# Mutating a nanobody against a sigma-70 family factor

The target is a Sigma-70 family RNA polymerase sigma factor.

Target sequence: MGNKRMNISDFTKSEIEVLESECNFTPDENELFLLRAQNFTLEQSAERMNISSKTAYRINIKIKNKIRKVIFKSCP

Starting nanobody, numbered sequentially along the chain: QVQLVEYGGGSVQAGGYLRLSCVASGSTISNYVMGWYRQAPGKERELVASIFSPSITEYADSVKGRFTISRDNAKNTVYLQMNSLKPEDTAVYYCAAYLLGRGRKYYWGQGTQVTVSS

Predicted structure:
Amino acid sequence: MGNKRMNISDFTKSEIEVLESECNFTPDENELFLLRAQNFTLEQSAERMNISSKTAYRINIKIKNKIRKVIFKSCP
Amino acid sequence: QVQLVEYGGGSVQAGGYLRLSCVASGSTISNYVMGWYRQAPGKERELVASIFSPSITEYADSVKGRFTISRDNAKNTVYLQMNSLKPEDTAVYYCAAYLLGRGRKYYWGQGTQVTVSS
């Protein structure tokens, strides 16, 4: 049973820019996305954003879903 | 700009395995989304598996747990390990590549036949 999760810090700068422009992030999603891209942990990000860990977790799931849709959305 | 060639197709009995390779030339594939698609006679081409990075992959429900996509950027190659093959997996398998961004251009291989007999 795989627990391998998307690692946002692995994206290049140009990939971050494409994802920012195409994912239609809400302000909270964009803030969390950029912190995660800078290798802040989810807990560190929650503290910086003044939100609960539970809220950060839910936002992180939404971010990853939006990223997957952009990466894999095209079907020939 | 990117040229893709598939290898590893063939005939195998149900329950068997095959490993497909897709070798790219003309450009490195490290920044590309790579995928395997398949088309059986009379059916539309469908996604089988796709990979952006080792942690960012996608699979068709019909192949989850049986097929594994991977890439070796040093060899400019993407792989599809196909285990527990079924007659329903019989198709021409195509490798594809594209970059993220607006106006995505797909590059396609010419395909390799996989035939699974019962």

All structures and binding changes here come from computational predictions of each variant, not from measurements.

## Step 1: N31->H

The bottom line on N31->H is that predicted binding is essentially unaffected. In the binder's CDR1, N31 has no consistent contact with the target, whereas histidine rests against target T12 and hydrogen bonds to target E15. The new contacts look reasonable but bring no clear gain, so the starting design remains the running best.

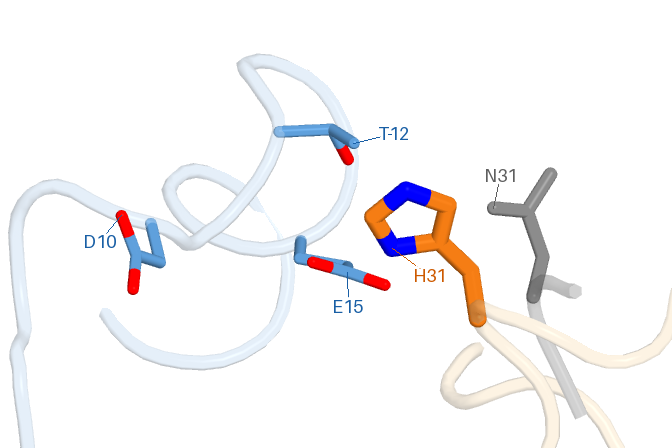
N31->H beside target D10, T12 and E15, with the old side chain in gray, the new one in orange and target residues in blue. Only one of the repeated predictions is pictured each time, with dashes for its possible hydrogen bonds; the text goes by what most predictions agree on, which may be fewer bonds.

## Step 2: S50->D

The sequence containing S50->D is predicted to bind more loosely. Both side chains at this CDR2 position lie against target F72, but with aspartate, binder E58 loses its salt bridge to target R68. A carboxylate is probably a poor fit between a hydrophobic ring and another acidic residue. S50 stays.

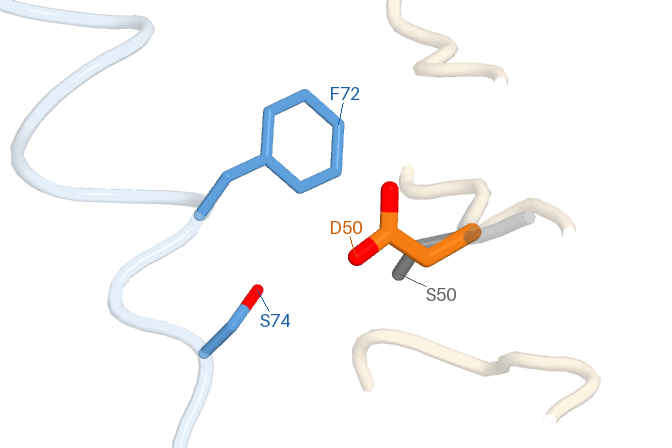
S50->D with target F72 and S74.

## Step 3: Y98->F

Y98->F comes out as a predicted regression from the running best. The CDR3 tyrosine hydrogen bonds to the backbone of target I71; phenylalanine, lacking the hydroxyl, meets target C75 and P76 instead. Binder V33 also shifts from target F72 to I71, and binder R104 loses its hydrogen bond to the backbone of target V70. The cost may come from this wider rearrangement, and the mutation is dropped.

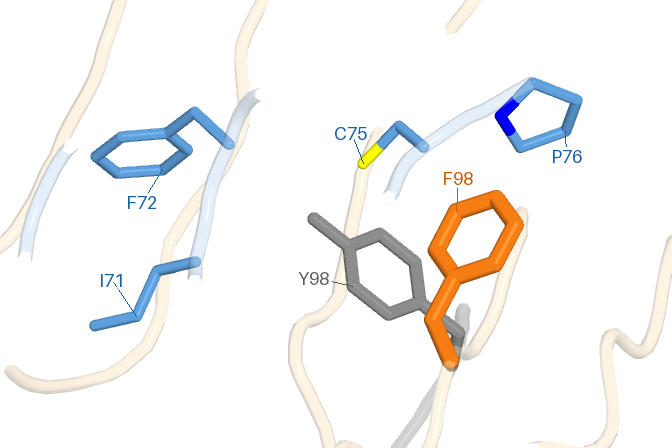
Y98->F with target I71, F72, C75 and P76.

## Step 4: P54->V

Following P54->V, the binder is expected to hold on about as tightly as the running best. Proline in CDR2 only grazes target K4, and valine only grazes target D10.

More happens elsewhere. Binder N31 gains a hydrogen bond to target S14, binder S53 meets target F11, and binder V33 trades target F72 for I71. Binder R104 loses both its salt bridge to target E22 and its bond to the target V70 backbone. Gains and losses seem to cancel, and P54 stays.

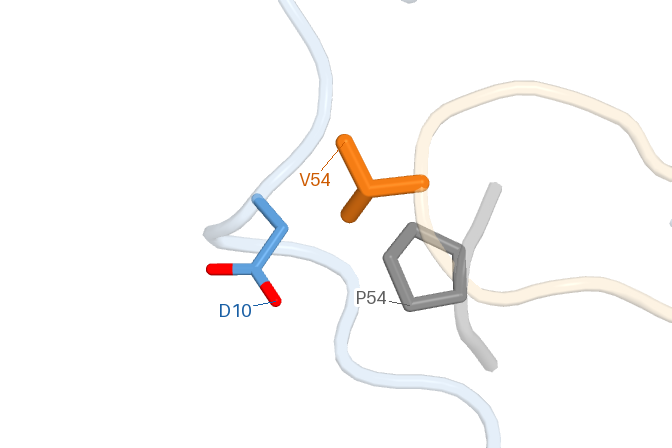
P54->V near target D10, with the old binder laid onto the new pose.

## Step 5: S55->D

The prediction puts S55->D on par with the running best. Serine in CDR2 sits against target K4, while aspartate makes only glancing contact with target K4 and R5. You might expect an acid to benefit from two basic neighbours, but no salt bridge appears. Serine is retained.

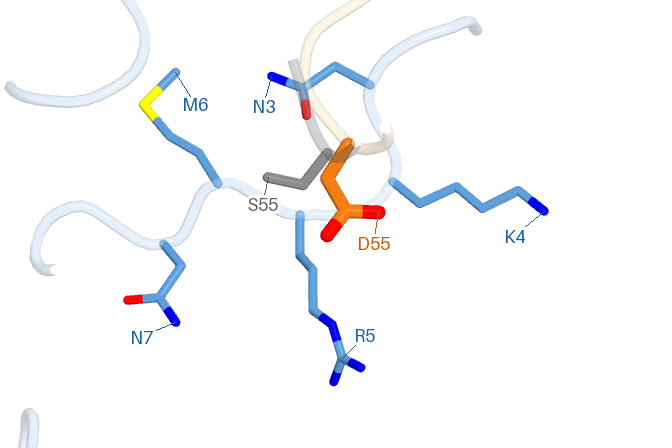
S55->D beside the target stretch from N3 to N7.

## Step 6: S53->R

For S53->R, the bottom line is improved predicted binding. Serine at this CDR2 position has no stable partner on the target. Arginine forms a salt bridge with target E15 and a hydrogen bond to the backbone of target D10, and binder S55 gains one to the backbone of target R5.

Arginine's length, positive charge and hydrogen bond donors plausibly let it engage an acidic patch that serine cannot reach. S53->R is carried forward as the new running best.

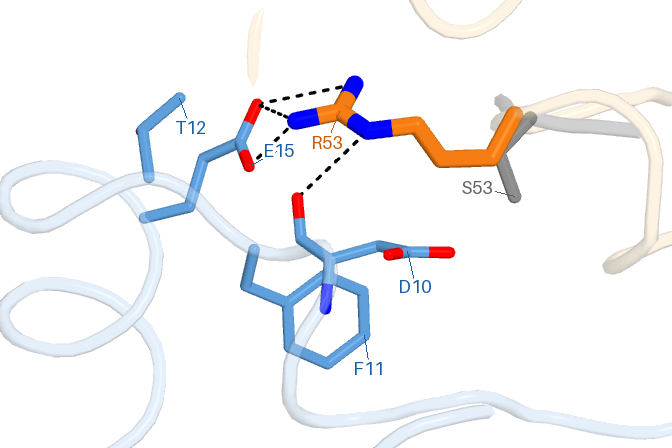
S53->R with target D10, F11, T12 and E15.

## Step 7: R53->Y

The variant carrying R53->Y binds more loosely in the prediction. Tyrosine merely brushes target D10 and F11, giving up arginine's bonds to target E15 and D10. Binder S55 also loses its bond to target R5. A new hydrogen bond from the backbone of binder R102 to target E22 apparently does not compensate, so R53 stays.

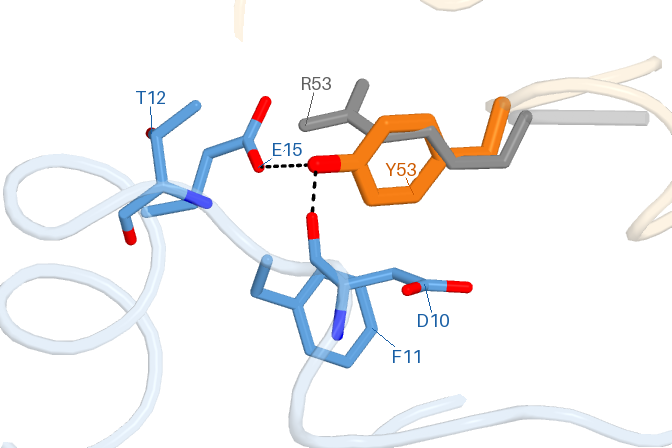
R53->Y with target D10, F11, T12 and E15.

## Step 8: Y98->V

Y98->V registers no real predicted change from the running best. Valine loses the hydrogen bond to the target I71 backbone and finds no lasting contact of its own.

This suggests that the bond is dispensable, and that the missing hydroxyl alone does not explain step 3. The comparison is imperfect, though, because the binder now carries R53. With nothing gained, Y98 stays.

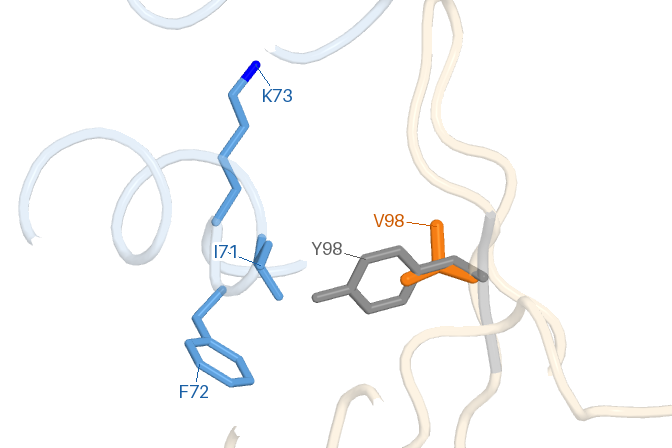
Y98->V with target I71, F72 and K73.

## Step 9: I51->M

After I51->M, predicted binding is about as tight as before. Isoleucine and methionine both just skim target F72 from CDR2. Exchanging one hydrophobic side chain for another probably matters little with so little contact, and the running best keeps I51.

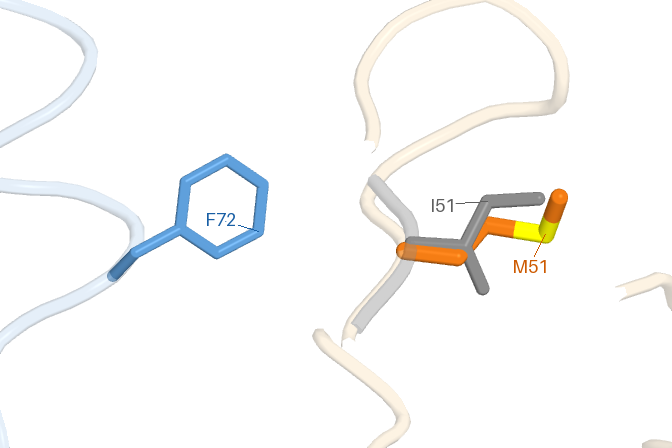
I51->M near target F72.

## Step 10: R102->F

R102->F is computed to be roughly level with the running best. The CDR3 arginine has only marginal contact with target E22, while phenylalanine lies against V18 and S21 on a target helix. The added packing may simply offset the loss of a weak charge attraction. R102 stays.

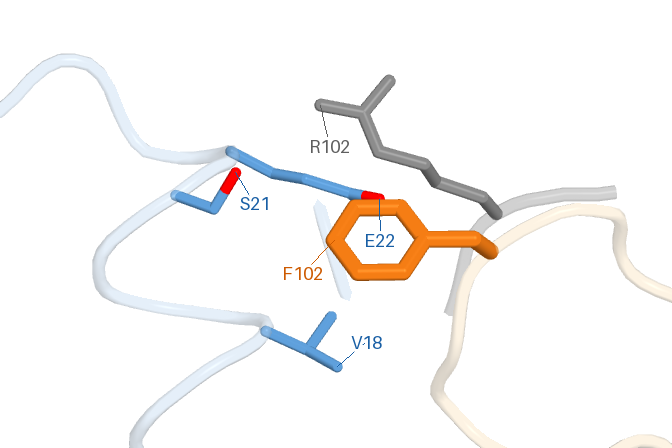
R102->F with target V18, S21 and E22.

## Step 11: R53->G

The upshot of R53->G is poorer predicted binding. Glycine has no side chain to maintain the salt bridge with target E15 or the hydrogen bond to target D10, and it makes no steady contact in their place. Extra loop flexibility could add to the cost. R53 is kept.

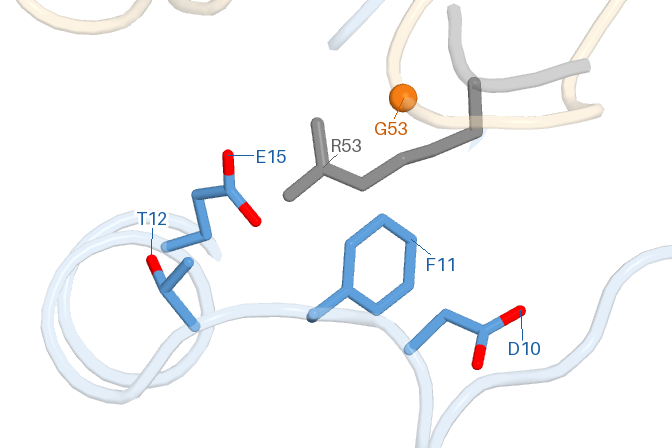
R53->G with target D10, F11, T12 and E15.

## Step 12: R53->W

The sequence with R53->W is modelled as a looser binder. Tryptophan does settle against target D10 and F11, but arginine's salt bridge and hydrogen bond are gone. Serine, glycine, tyrosine and tryptophan all trail arginine, which suggests that this spot rewards charge and hydrogen bonding at the right reach more than bulk. The running best is unchanged.

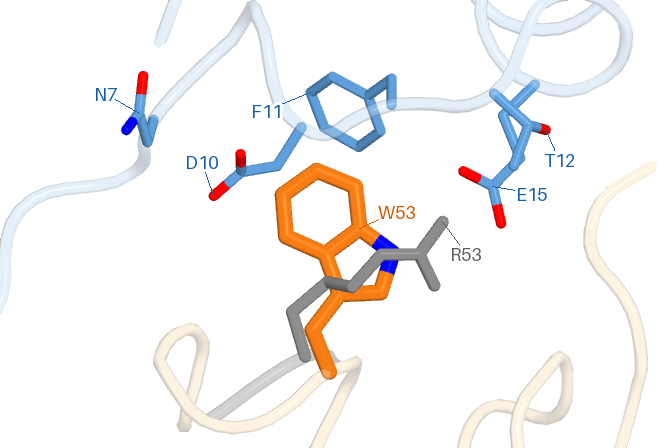
R53->W with target N7, D10, F11, T12 and E15.

## Step 13: V33->P

V33->P is a large predicted regression from the running best. Valine in CDR1 nestles against target I71 and F72, and proline holds on to neither, although binder F52 picks up contact with target F72.

Losing that hydrophobic packing is a likely cause. Proline also restricts the backbone and lacks an amide hydrogen, so it may distort the binder locally. V33 stays.

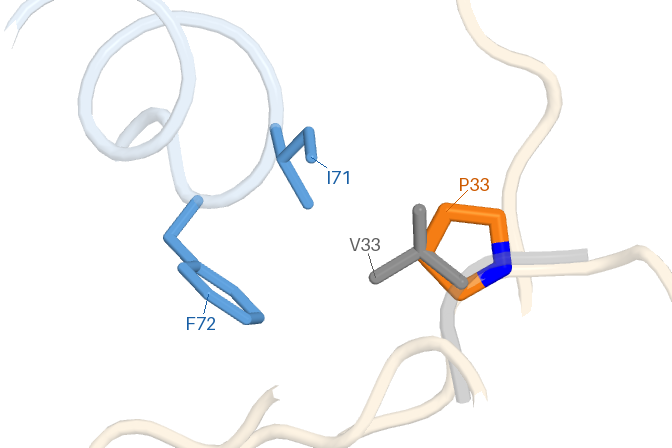
V33->P with target I71 and F72.

## Step 14: I56->Y

Following I56->Y, the nanobody is expected to bind less tightly. Isoleucine in CDR2 touches a hydrophobic cluster of target M6, F11 and F72. Tyrosine keeps the first two and adds hydrogen bonds to target D10 and the target N7 backbone, but it loses target F72, which binder F52 now contacts. The bond from binder S55 to target R5 also disappears.

A compact nonpolar side chain seems to fit this cluster better, even with fewer hydrogen bonds. I56 is retained.

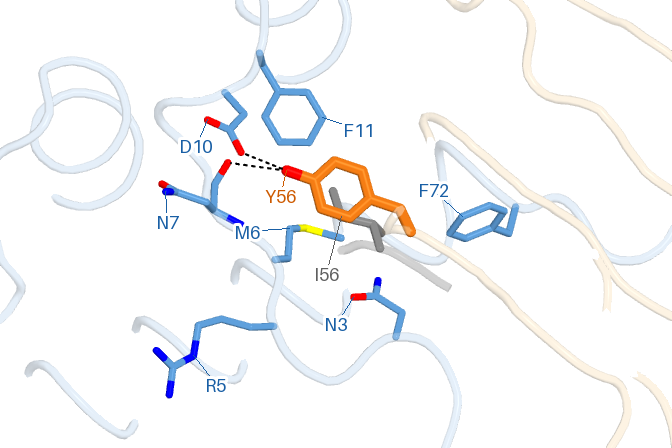
I56->Y among target residues including M6, N7, D10, F11 and F72.

## Step 15: L100->E

L100->E is predicted to be far looser than the running best. Leucine in CDR3 leans on target I71. With glutamate, the binder cannot be placed reliably on the target, so there are no new contacts to interpret. A reasonable guess is that the charge is costly to bury against target I71 and is repelled by nearby target E15. L100 stays.

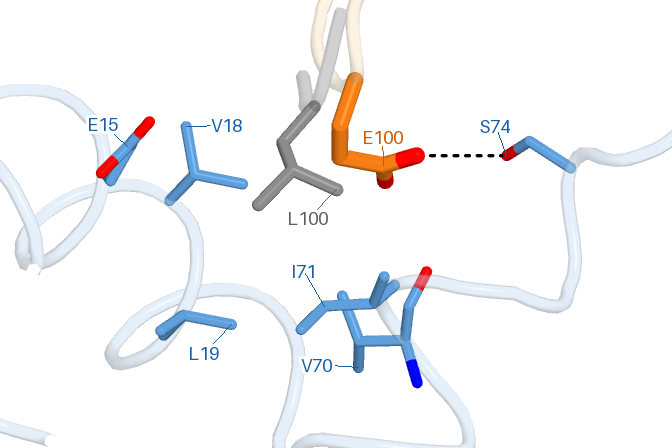
L100->E with target E15, V18, L19, V70, I71 and S74.

## Step 16: Y106->A

The bottom line on Y106->A is better predicted binding. The CDR3 tyrosine hydrogen bonds to the target S74 backbone and rests on target P76, whereas alanine hardly reaches target C75 and P76. Binder R104 also loses its bond to the target V70 backbone and its contact with target K73. In exchange, binder L100 meets target E15, and the backbone of binder R102 hydrogen bonds to target E22.

The contacts alone do not explain the gain, though removing the ring may let CDR3 settle toward that target helix. Y106->A joins S53->R in the running best.

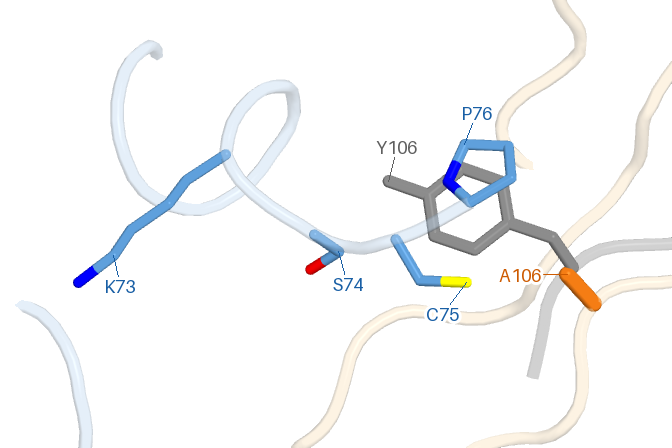
Y106->A with target K73, S74, C75 and P76.

## Step 17: F52->L

The sequence containing F52->L is predicted to bind more tightly. Phenylalanine in CDR2 touches target F11, E15 and I71, and leucine keeps only F11.

Hydrogen bonds appear elsewhere, however. Binder framework residue Y37 bonds to the target K73 backbone, and the backbone of binder P54 bonds to target R5. Binder S55 swaps its bond to target R5 for a backbone-to-backbone one with target M6. The smaller side chain may allow CDR2 to seat better along the target's N-terminal loop. The mutation is carried forward.

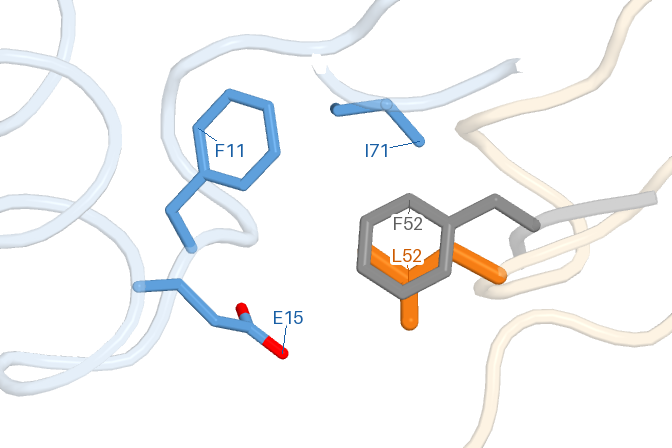
F52->L with target F11, E15 and I71.

## The final design: F52->L + S53->R + Y106->A

The best design overall carries F52->L + S53->R + Y106->A. It is predicted to bind far better than the starting nanobody, and its interface is modelled with confidence.

Final sequence: QVQLVEYGGGSVQAGGYLRLSCVASGSTISNYVMGWYRQAPGKERELVASILRPSITEYADSVKGRFTISRDNAKNTVYLQMNSLKPEDTAVYYCAAYLLGRGRKAYWGQGTQVTVSS

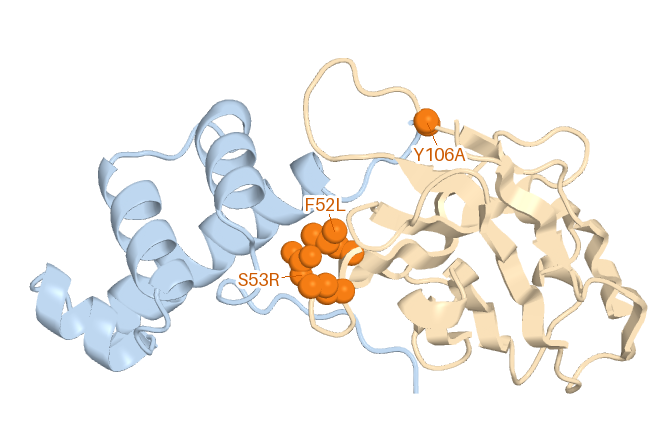
The whole final complex, with the target in pale blue, the binder in pale orange and the side chains from F52->L + S53->R + Y106->A as orange spheres.

## What this target wants from a binder

The predictions favor aliphatic side chains over the target's hydrophobic residues: binder V33 on target I71 and F72, binder I56 on target M6, F11 and F72, and binder L100 on target I71. Around these, they favor complementary charge. The clearest case is arginine at binder position 53, reaching target E15 and the D10 backbone. Binder E58 also pairs with target R68, though it is never mutated directly.

Smaller residues are preferred at binder positions 52 (leucine) and 106 (alanine), perhaps because they let their neighbours fit. In the final model, binder P54, S55 and T57 hydrogen bond along the target's N-terminal loop, while binder Y37, Y98, A106 and W108 gather around target P76.

On the binder, the predictions argue most strongly against proline at 33 and glutamate at 100. They also disfavor aspartate at 50, tyrosine at 56, phenylalanine at 98 and every tested alternative to arginine at 53. The mutations tried at 31, 51, 54, 55 and 102, like valine at 98, make little predicted difference, even where they add a promising contact.